Engineer: A tyrosine on a target helix, beside a cluster of valines, marks this site on a CHAP domain-containing protein from Gordonia. The binder is a nanobody, numbered sequentially rather than by an antibody scheme.

Target: MQRARVVDVVREQYEHNPAGTTYSQGVTEPRCADFVSWTMREAGVPLRNPNSGSWRIPGVATLTDHLRDVGRLRPATYRPTPGDIVLYDKPSPMGQHTNVVVAVAGDEITTVGGNERDGVTLRTYRQGSDPGIIGYGVLVD

Starting binder: QVQLVESGGGLVQAEGSLRLSCLVSGDLFSTYFLGWYRQAPGKQREFVARIDTGGGTDYADSVRGRFTISKDNSKKTLYLQMGSLQPEDTAVYYCRLLGFESYWGQGTQVTVSS

This is the structural model for those sequences.
Amino acid sequence: MQRARVVDVVREQYEHNPAGTTYSQGVTEPRCADFVSWTMREAGVPLRNPNSGSWRIPGVATLTDHLRDVGRLRPATYRPTPGDIVLYDKPSPMGQHTNVVVAVAGDEITTVGGNERDGVTLRTYRQGSDPGIIGYGVLVD
Amino acid sequence: QVQLVESGGGLVQAEGSLRLSCLVSGDLFSTYFLGWYRQAPGKQREFVARIDTGGGTDYADSVRGRFTISKDNSKKTLYLQMGSLQPEDTAVYYCRLLGFESYWGQGTQVTVSS
Repeated sequence: MQRARVVDVVREQYEHNPAGTTYSQGVTEPRCADFVSWTMREAGVPLRNPNSGSWRIPGVATLTDHLRDVGRLRPATYRPTPGDIVLYDKPSPMGQHTNVVVAVAGDEITTVGGNERDGVTLRTYRQGSDPGIIGYGVLVD
Repeated sequence: QVQLVESGGGLVQAEGSLRLSCLVSGDLFSTYFLGWYRQAPGKQREFVARIDTGGGTDYADSVRGRFTISKDNSKKTLYLQMGSLQPEDTAVYYCRLLGFESYWGQGTQVTVSS
């Protein structure tokens, strides 16, 4: 149920807000981690920023470290499910980035994220094909 | 609701060419990835080519330089132009919509004779 709600929130944004213009809540530079934080709040399962206590974790490094600290970060060999997030760093073509898994079929993983090329975009990769994926965040059960 | 119908398969001599078409019904044509996959007898279905919503393309190494994926948004039709065909290209070719869900066509047989 929570995972389906997360995916539904993401689908609504992909279909109706492809420019991705509202996630930063008053910050002038939108970030991919803002998309994740906003999505989780809209799905009713807000994150808790370890520095501020708020729902908003705007930095990929902070999000990654937090998930590691609370035991929610899985290695790159973990098989994700819809509603999980991907954490990227160098040498990924995505750079330091995060987005939401929305579908998995065999080894093919489909994601949607904010602050990607043209705003909110749908992307796909084969698991194991991107050596810069740090791992997966399991944000809901 | 969403249907994908492939056409254009058939028997062709090695080094020949074929053009596959896939007519897509429904609204997802412009918002999902479109792709071609193939399955030879006794093998797993494999990726051939994909075109994203902005027109960017990707190809399996085995077909790069020989096959060209394209689409016509007004006709909601996906194409695969296949050139320099070899017996190893013999397979059932499937059209696919990929996004939050995955939709497949019924497939069209391509047979390349030596």

Analyst: Every verdict on binding here comes from a predicted score for the interface, and the structures too are computed, not measured. Initially, binder Phe100 in CDR3 nestles among target Val7, Val10, Arg11, Tyr14, Val102, Val112 and Leu122. Each variant is built from and compared with the reference, the best design so far.

Engineer: What about changing binder phenylalanine 33 to methionine and aspartate 52 to tyrosine?

Analyst: Predicted binding is about the same, so the reference stays. In CDR1, Met33 lies against target Leu122, Arg123 and Thr124, as phenylalanine does. In CDR2, Tyr52 grazes that strand, whereas aspartate grazes target Arg117.

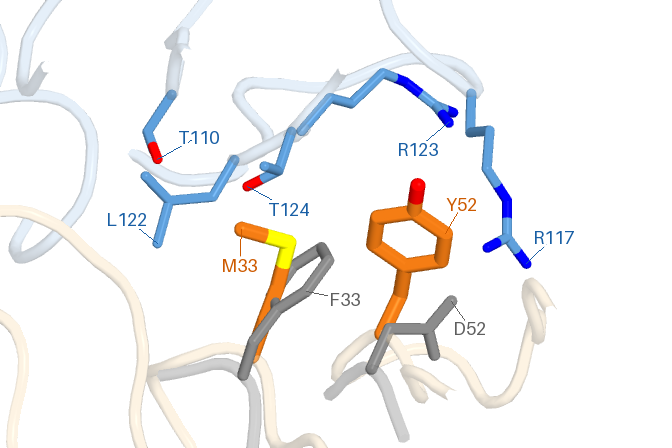
Phenylalanine 33 to methionine and aspartate 52 to tyrosine near target Leu122, Arg123 and Thr124, with old side chains gray, new ones orange and target residues blue. These views use one predicted model apiece and draw its polar contacts as dashes; the text goes by what most predictions agree on, which may be fewer bonds.

Engineer: And leucine 98 to histidine with phenylalanine 100 to glutamate?

Analyst: That comes out far behind in the prediction. In the reference, binder Leu98 rests on target Thr124, but the variant cannot be placed reliably. Burying a charge among the target's valines is probably costly, though either substitution could contribute.

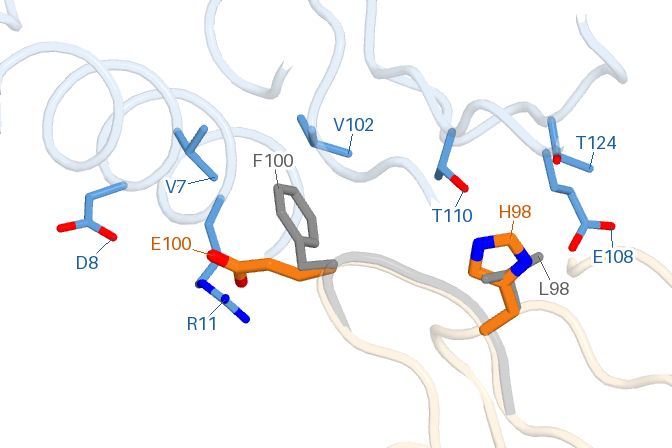
Leucine 98 to histidine and phenylalanine 100 to glutamate, overlaid on the reference pose near target Val7, Val102 and Thr124.

Engineer: Phenylalanine 33 to histidine and phenylalanine 100 to arginine?

Analyst: This pair is predicted to impair binding severely, leaving no dependable pose. Both hydrophobic rings are replaced, and a positive charge may suit the valine pocket no better than a negative one.

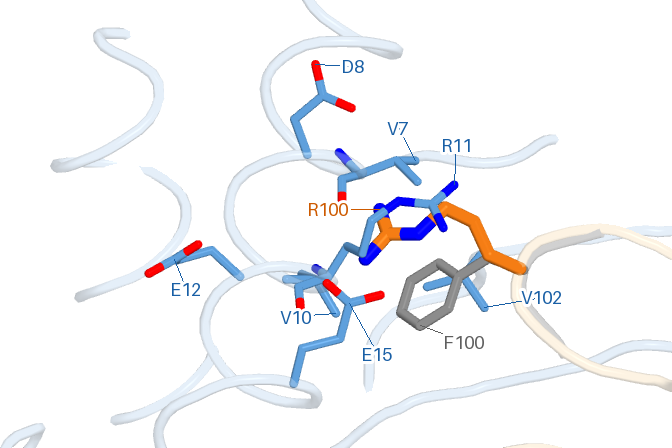
Phenylalanine 100 to arginine, overlaid on the reference pose near target Val7, Val10 and Arg11.

Engineer: How about aspartate 52 to valine, glycine 99 to proline and glutamate 101 to valine?

Analyst: The variant is far inferior by the score, and its placement is uncertain. Valine cannot keep binder Glu101's salt bridge to target Arg11. Proline might also distort CDR3 where the flexible glycine skims target Ala103, Thr110 and Leu122.

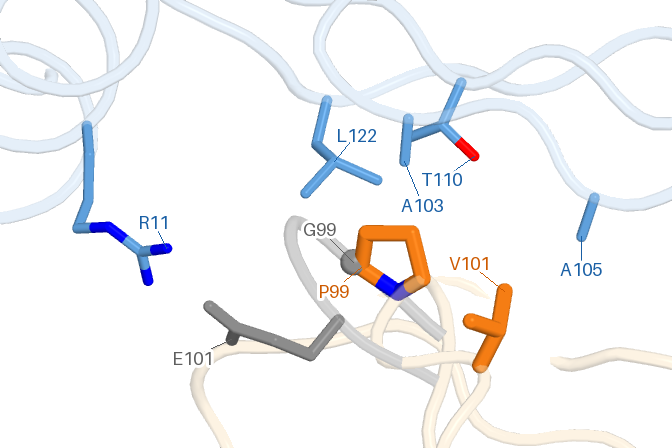
Glycine 99 to proline and glutamate 101 to valine, overlaid on the reference pose near target Arg11, Ala103 and Thr110.

Engineer: What does phenylalanine 100 to tyrosine do alone?

Analyst: It is predicted to impair binding greatly, with no trustworthy pose. Only a hydroxyl is added, which suggests that the pocket lacks room or a hydrogen-bond partner for it.

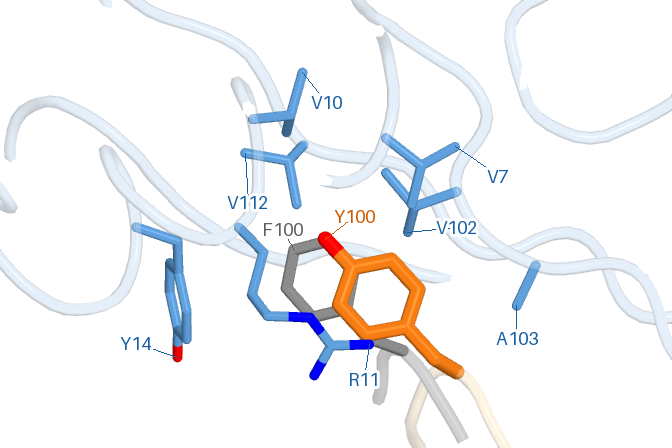
Phenylalanine 100 to tyrosine, overlaid on the reference pose near target Val10, Tyr14 and Val112.

Engineer: Phenylalanine 33 to tyrosine, glycine 99 to asparagine and glutamate 101 to phenylalanine?

Analyst: Together they fall far behind in the prediction. The new contacts are unresolved, but losing the bridge to target Arg11 or crowding the space around binder position 99 could matter.

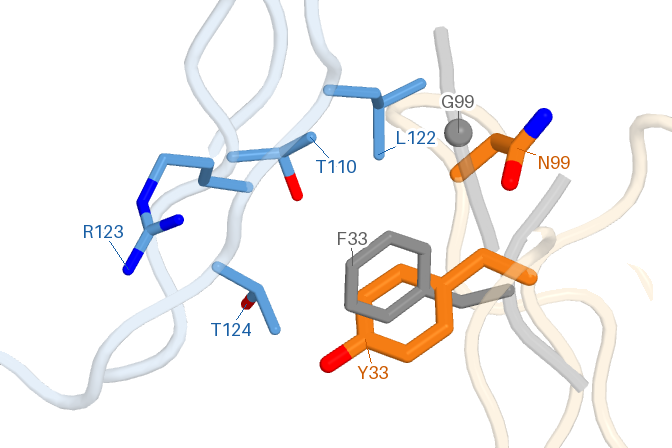
Phenylalanine 33 to tyrosine and glycine 99 to asparagine, overlaid on the reference pose near target Thr110, Leu122 and Thr124.

Engineer: What of arginine 96 to asparagine?

Analyst: It is roughly level by the score and is not kept. This CDR3 position loses its salt bridge to target Glu108, binder Tyr37 loses its hydrogen bond there, and binder Phe100 leaves target Leu122. Those contacts appear dispensable here.

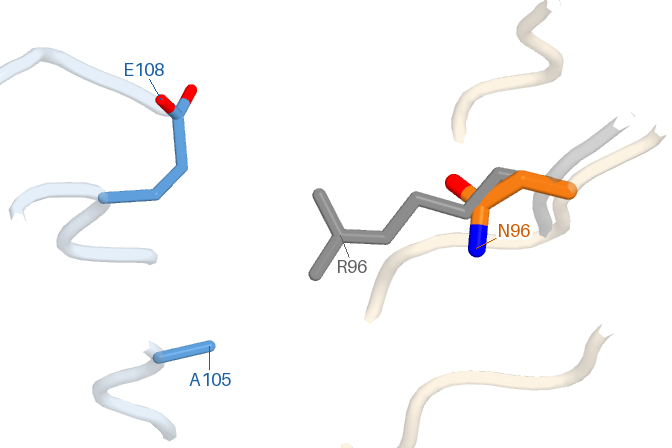
Arginine 96 to asparagine near target Ala105 and Glu108.

Engineer: Phenylalanine 33 to leucine, glycine 99 to tryptophan and phenylalanine 100 to aspartate?

Analyst: By the score, this is greatly inferior, and no reliable pose emerges. Aspartate plausibly mismatches the hydrophobic pocket, and tryptophan may not fit where glycine does, but the effects cannot be separated.

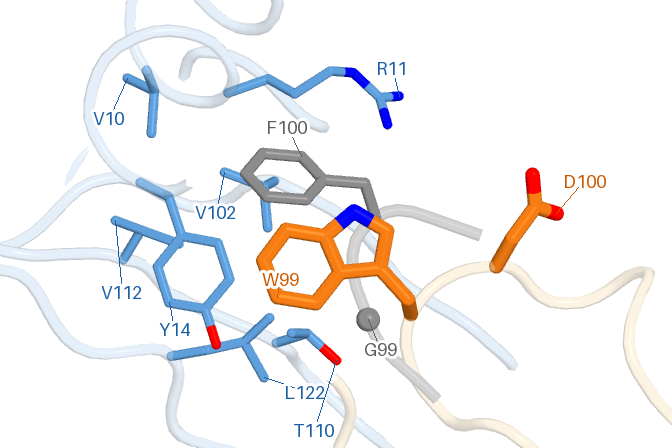
Glycine 99 to tryptophan and phenylalanine 100 to aspartate, overlaid on the reference pose near target Tyr14, Val102 and Leu122.

Engineer: What does phenylalanine 33 to aspartate do alone?

Analyst: It is predicted to improve binding and becomes the reference. Asp33 gives up the ring's contacts with target Leu122 and Arg123, stays against Thr124, and hydrogen-bonds to that residue's backbone and side chain. This strand seems to reward polar partners over hydrophobic cover.

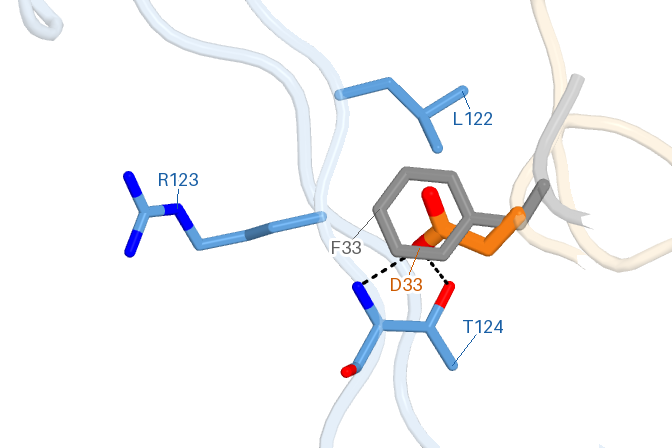
Phenylalanine 33 to aspartate near target Leu122, Arg123 and Thr124.

Engineer: And arginine 50 to glutamine with glycine 54 to tyrosine?

Analyst: This CDR2 pair comes out ahead in the prediction and is carried forward. Gln50 trades a salt bridge with target Glu108 and packing against Thr124 for hydrogen bonds to Thr124's backbone and Arg126. Tyr54 reaches target Arg117 and Thr121, where glycine has no lasting contact. Either could supply the gain.

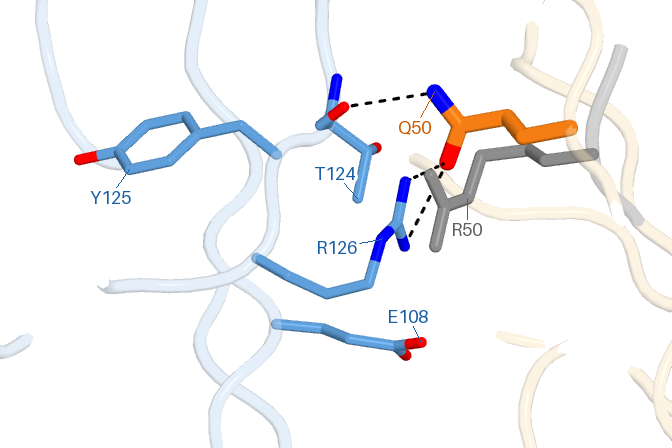
Arginine 50 to glutamine near target Glu108, Thr124 and Arg126.

Engineer: Tyrosine 32 to leucine?

Analyst: That is inferior by the score. Tyr32 only brushes target Arg11 and Leu122, and leucine brushes Tyr14. However, binder Thr31 loses packing against target Tyr14, binder Asp33 its bond to the Thr124 side chain, and binder Tyr54 its contact with target Thr121. A new salt bridge from binder Asp52 to target Arg123 apparently cannot compensate.

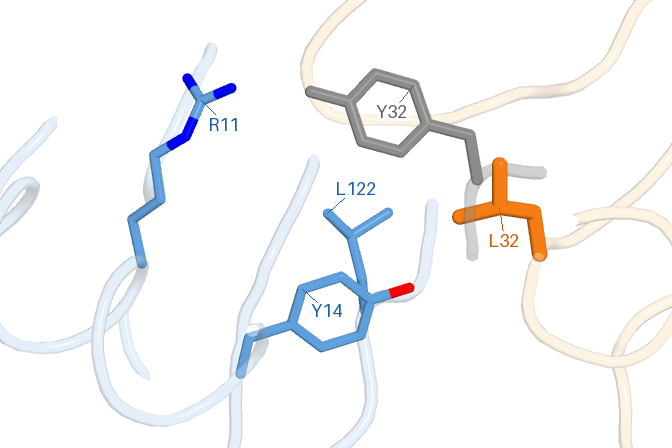
Tyrosine 32 to leucine near target Arg11, Tyr14 and Leu122.

Engineer: How about aspartate 33 to glutamate and tyrosine 54 to arginine?

Analyst: They are predicted to impair binding. Glu33 keeps both hydrogen bonds to target Thr124 and lies against Leu122 and Arg123. Arg54 loses target Thr121 and puts positive charge beside Arg117, so repulsion is a plausible cause, though it is not isolated.

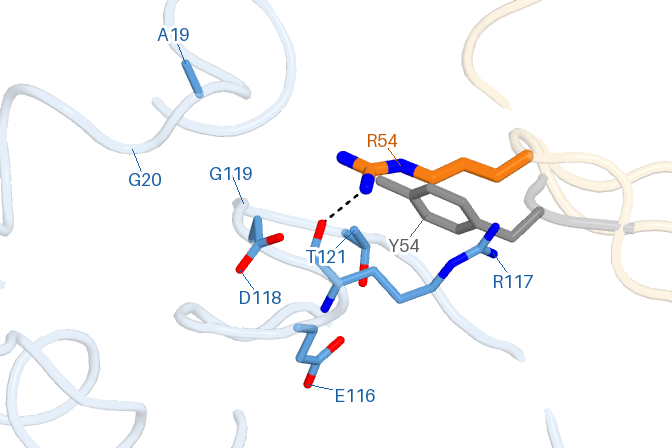
Tyrosine 54 to arginine near target Arg117 and Thr121.

Engineer: Tyrosine 32 to histidine?

Analyst: It comes out far behind in the prediction. Histidine gains a hydrogen bond to target Tyr14, but binder Thr31 loses both its backbone bond and its packing there, and binder Asp33 loses its bond to target Thr124's side chain. Both replacements suggest that Tyr32 holds its CDR1 neighbors in position.

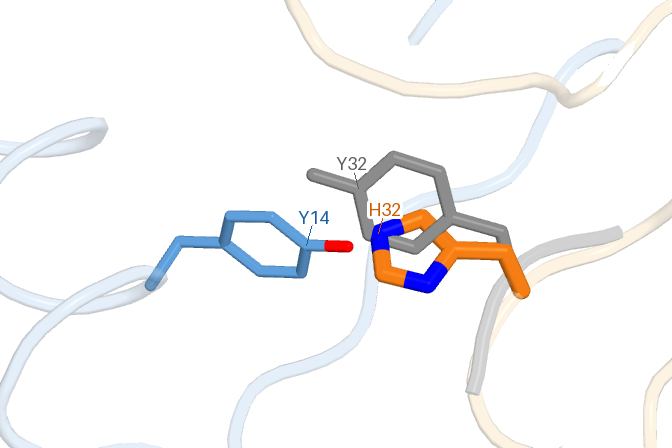
Tyrosine 32 to histidine near target Tyr14, with the reference overlaid on the new pose.

Engineer: Threonine 57 to alanine and leucine 98 to isoleucine?

Analyst: Predicted binding is essentially unchanged, so neither is kept. Position 57 makes no persistent contact either way, and Ile98 rests on target Thr124 as leucine does. Binder Asp52 gains a salt bridge to target Arg117 without evident benefit.

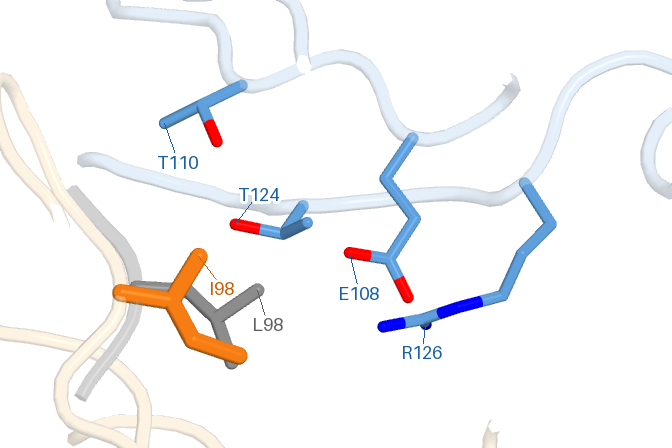
Leucine 98 to isoleucine near target Thr110 and Thr124.

Engineer: Threonine 31 to isoleucine, aspartate 58 to alanine and leucine 98 to isoleucine?

Analyst: This variant is superior by the score and becomes the reference. Ile31 keeps the backbone hydrogen bond and packing with target Tyr14 and extends to Glu15, which binder Tyr32 now hydrogen-bonds. Ala58 in CDR2 drops a salt bridge to target Arg126, while Ile98 still meets Thr124. The added helix contacts may explain the gain, but no substitution can be credited alone.

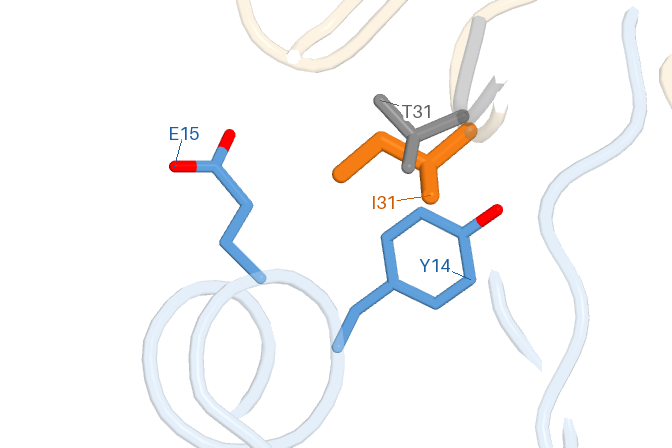
Threonine 31 to isoleucine near target Tyr14 and Glu15.

Engineer: Which design is best overall?

Analyst: That last one, which is far ahead of the start in the prediction and has a confidently modelled interface. It carries Ile31, Asp33, Gln50, Tyr54, Ala58 and Ile98.

Final binder: QVQLVESGGGLVQAEGSLRLSCLVSGDLFSIYDLGWYRQAPGKQREFVAQIDTYGGTAYADSVRGRFTISKDNSKKTLYLQMGSLQPEDTAVYYCRLIGFESYWGQGTQVTVSS

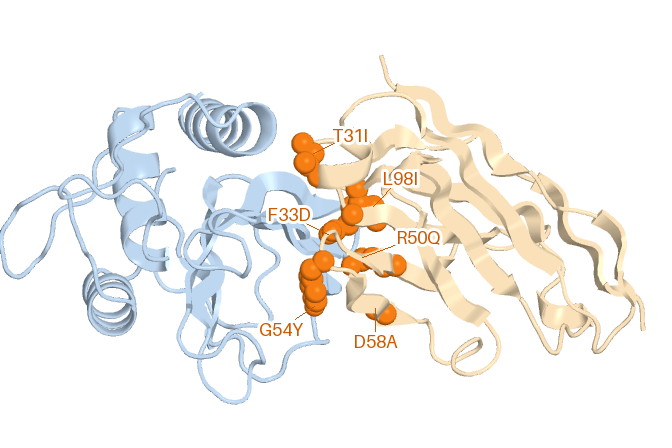
The final complex, with the target pale blue, the binder pale orange and side chains that differ from the start as orange spheres.

Engineer: What does this target want from a binder?

Analyst: The predictions favor phenylalanine at binder position 100 in the valine pocket, and hydrogen-bonding side chains facing target Thr124: aspartate at 33 and probably glutamine at 50. They favor tyrosine at 32, apparently supporting position 31's backbone bond to target Tyr14. Binder Ile31 and Tyr54 add packing, while Gly99 and Glu101, which pairs with target Arg11, look worth keeping, though all four are judged only in combinations. Salt bridges to target Glu108 seem optional. The predictions argue against a hydroxyl or charge at 100, leucine or histidine at 32, and possibly positive charge beside target Arg117.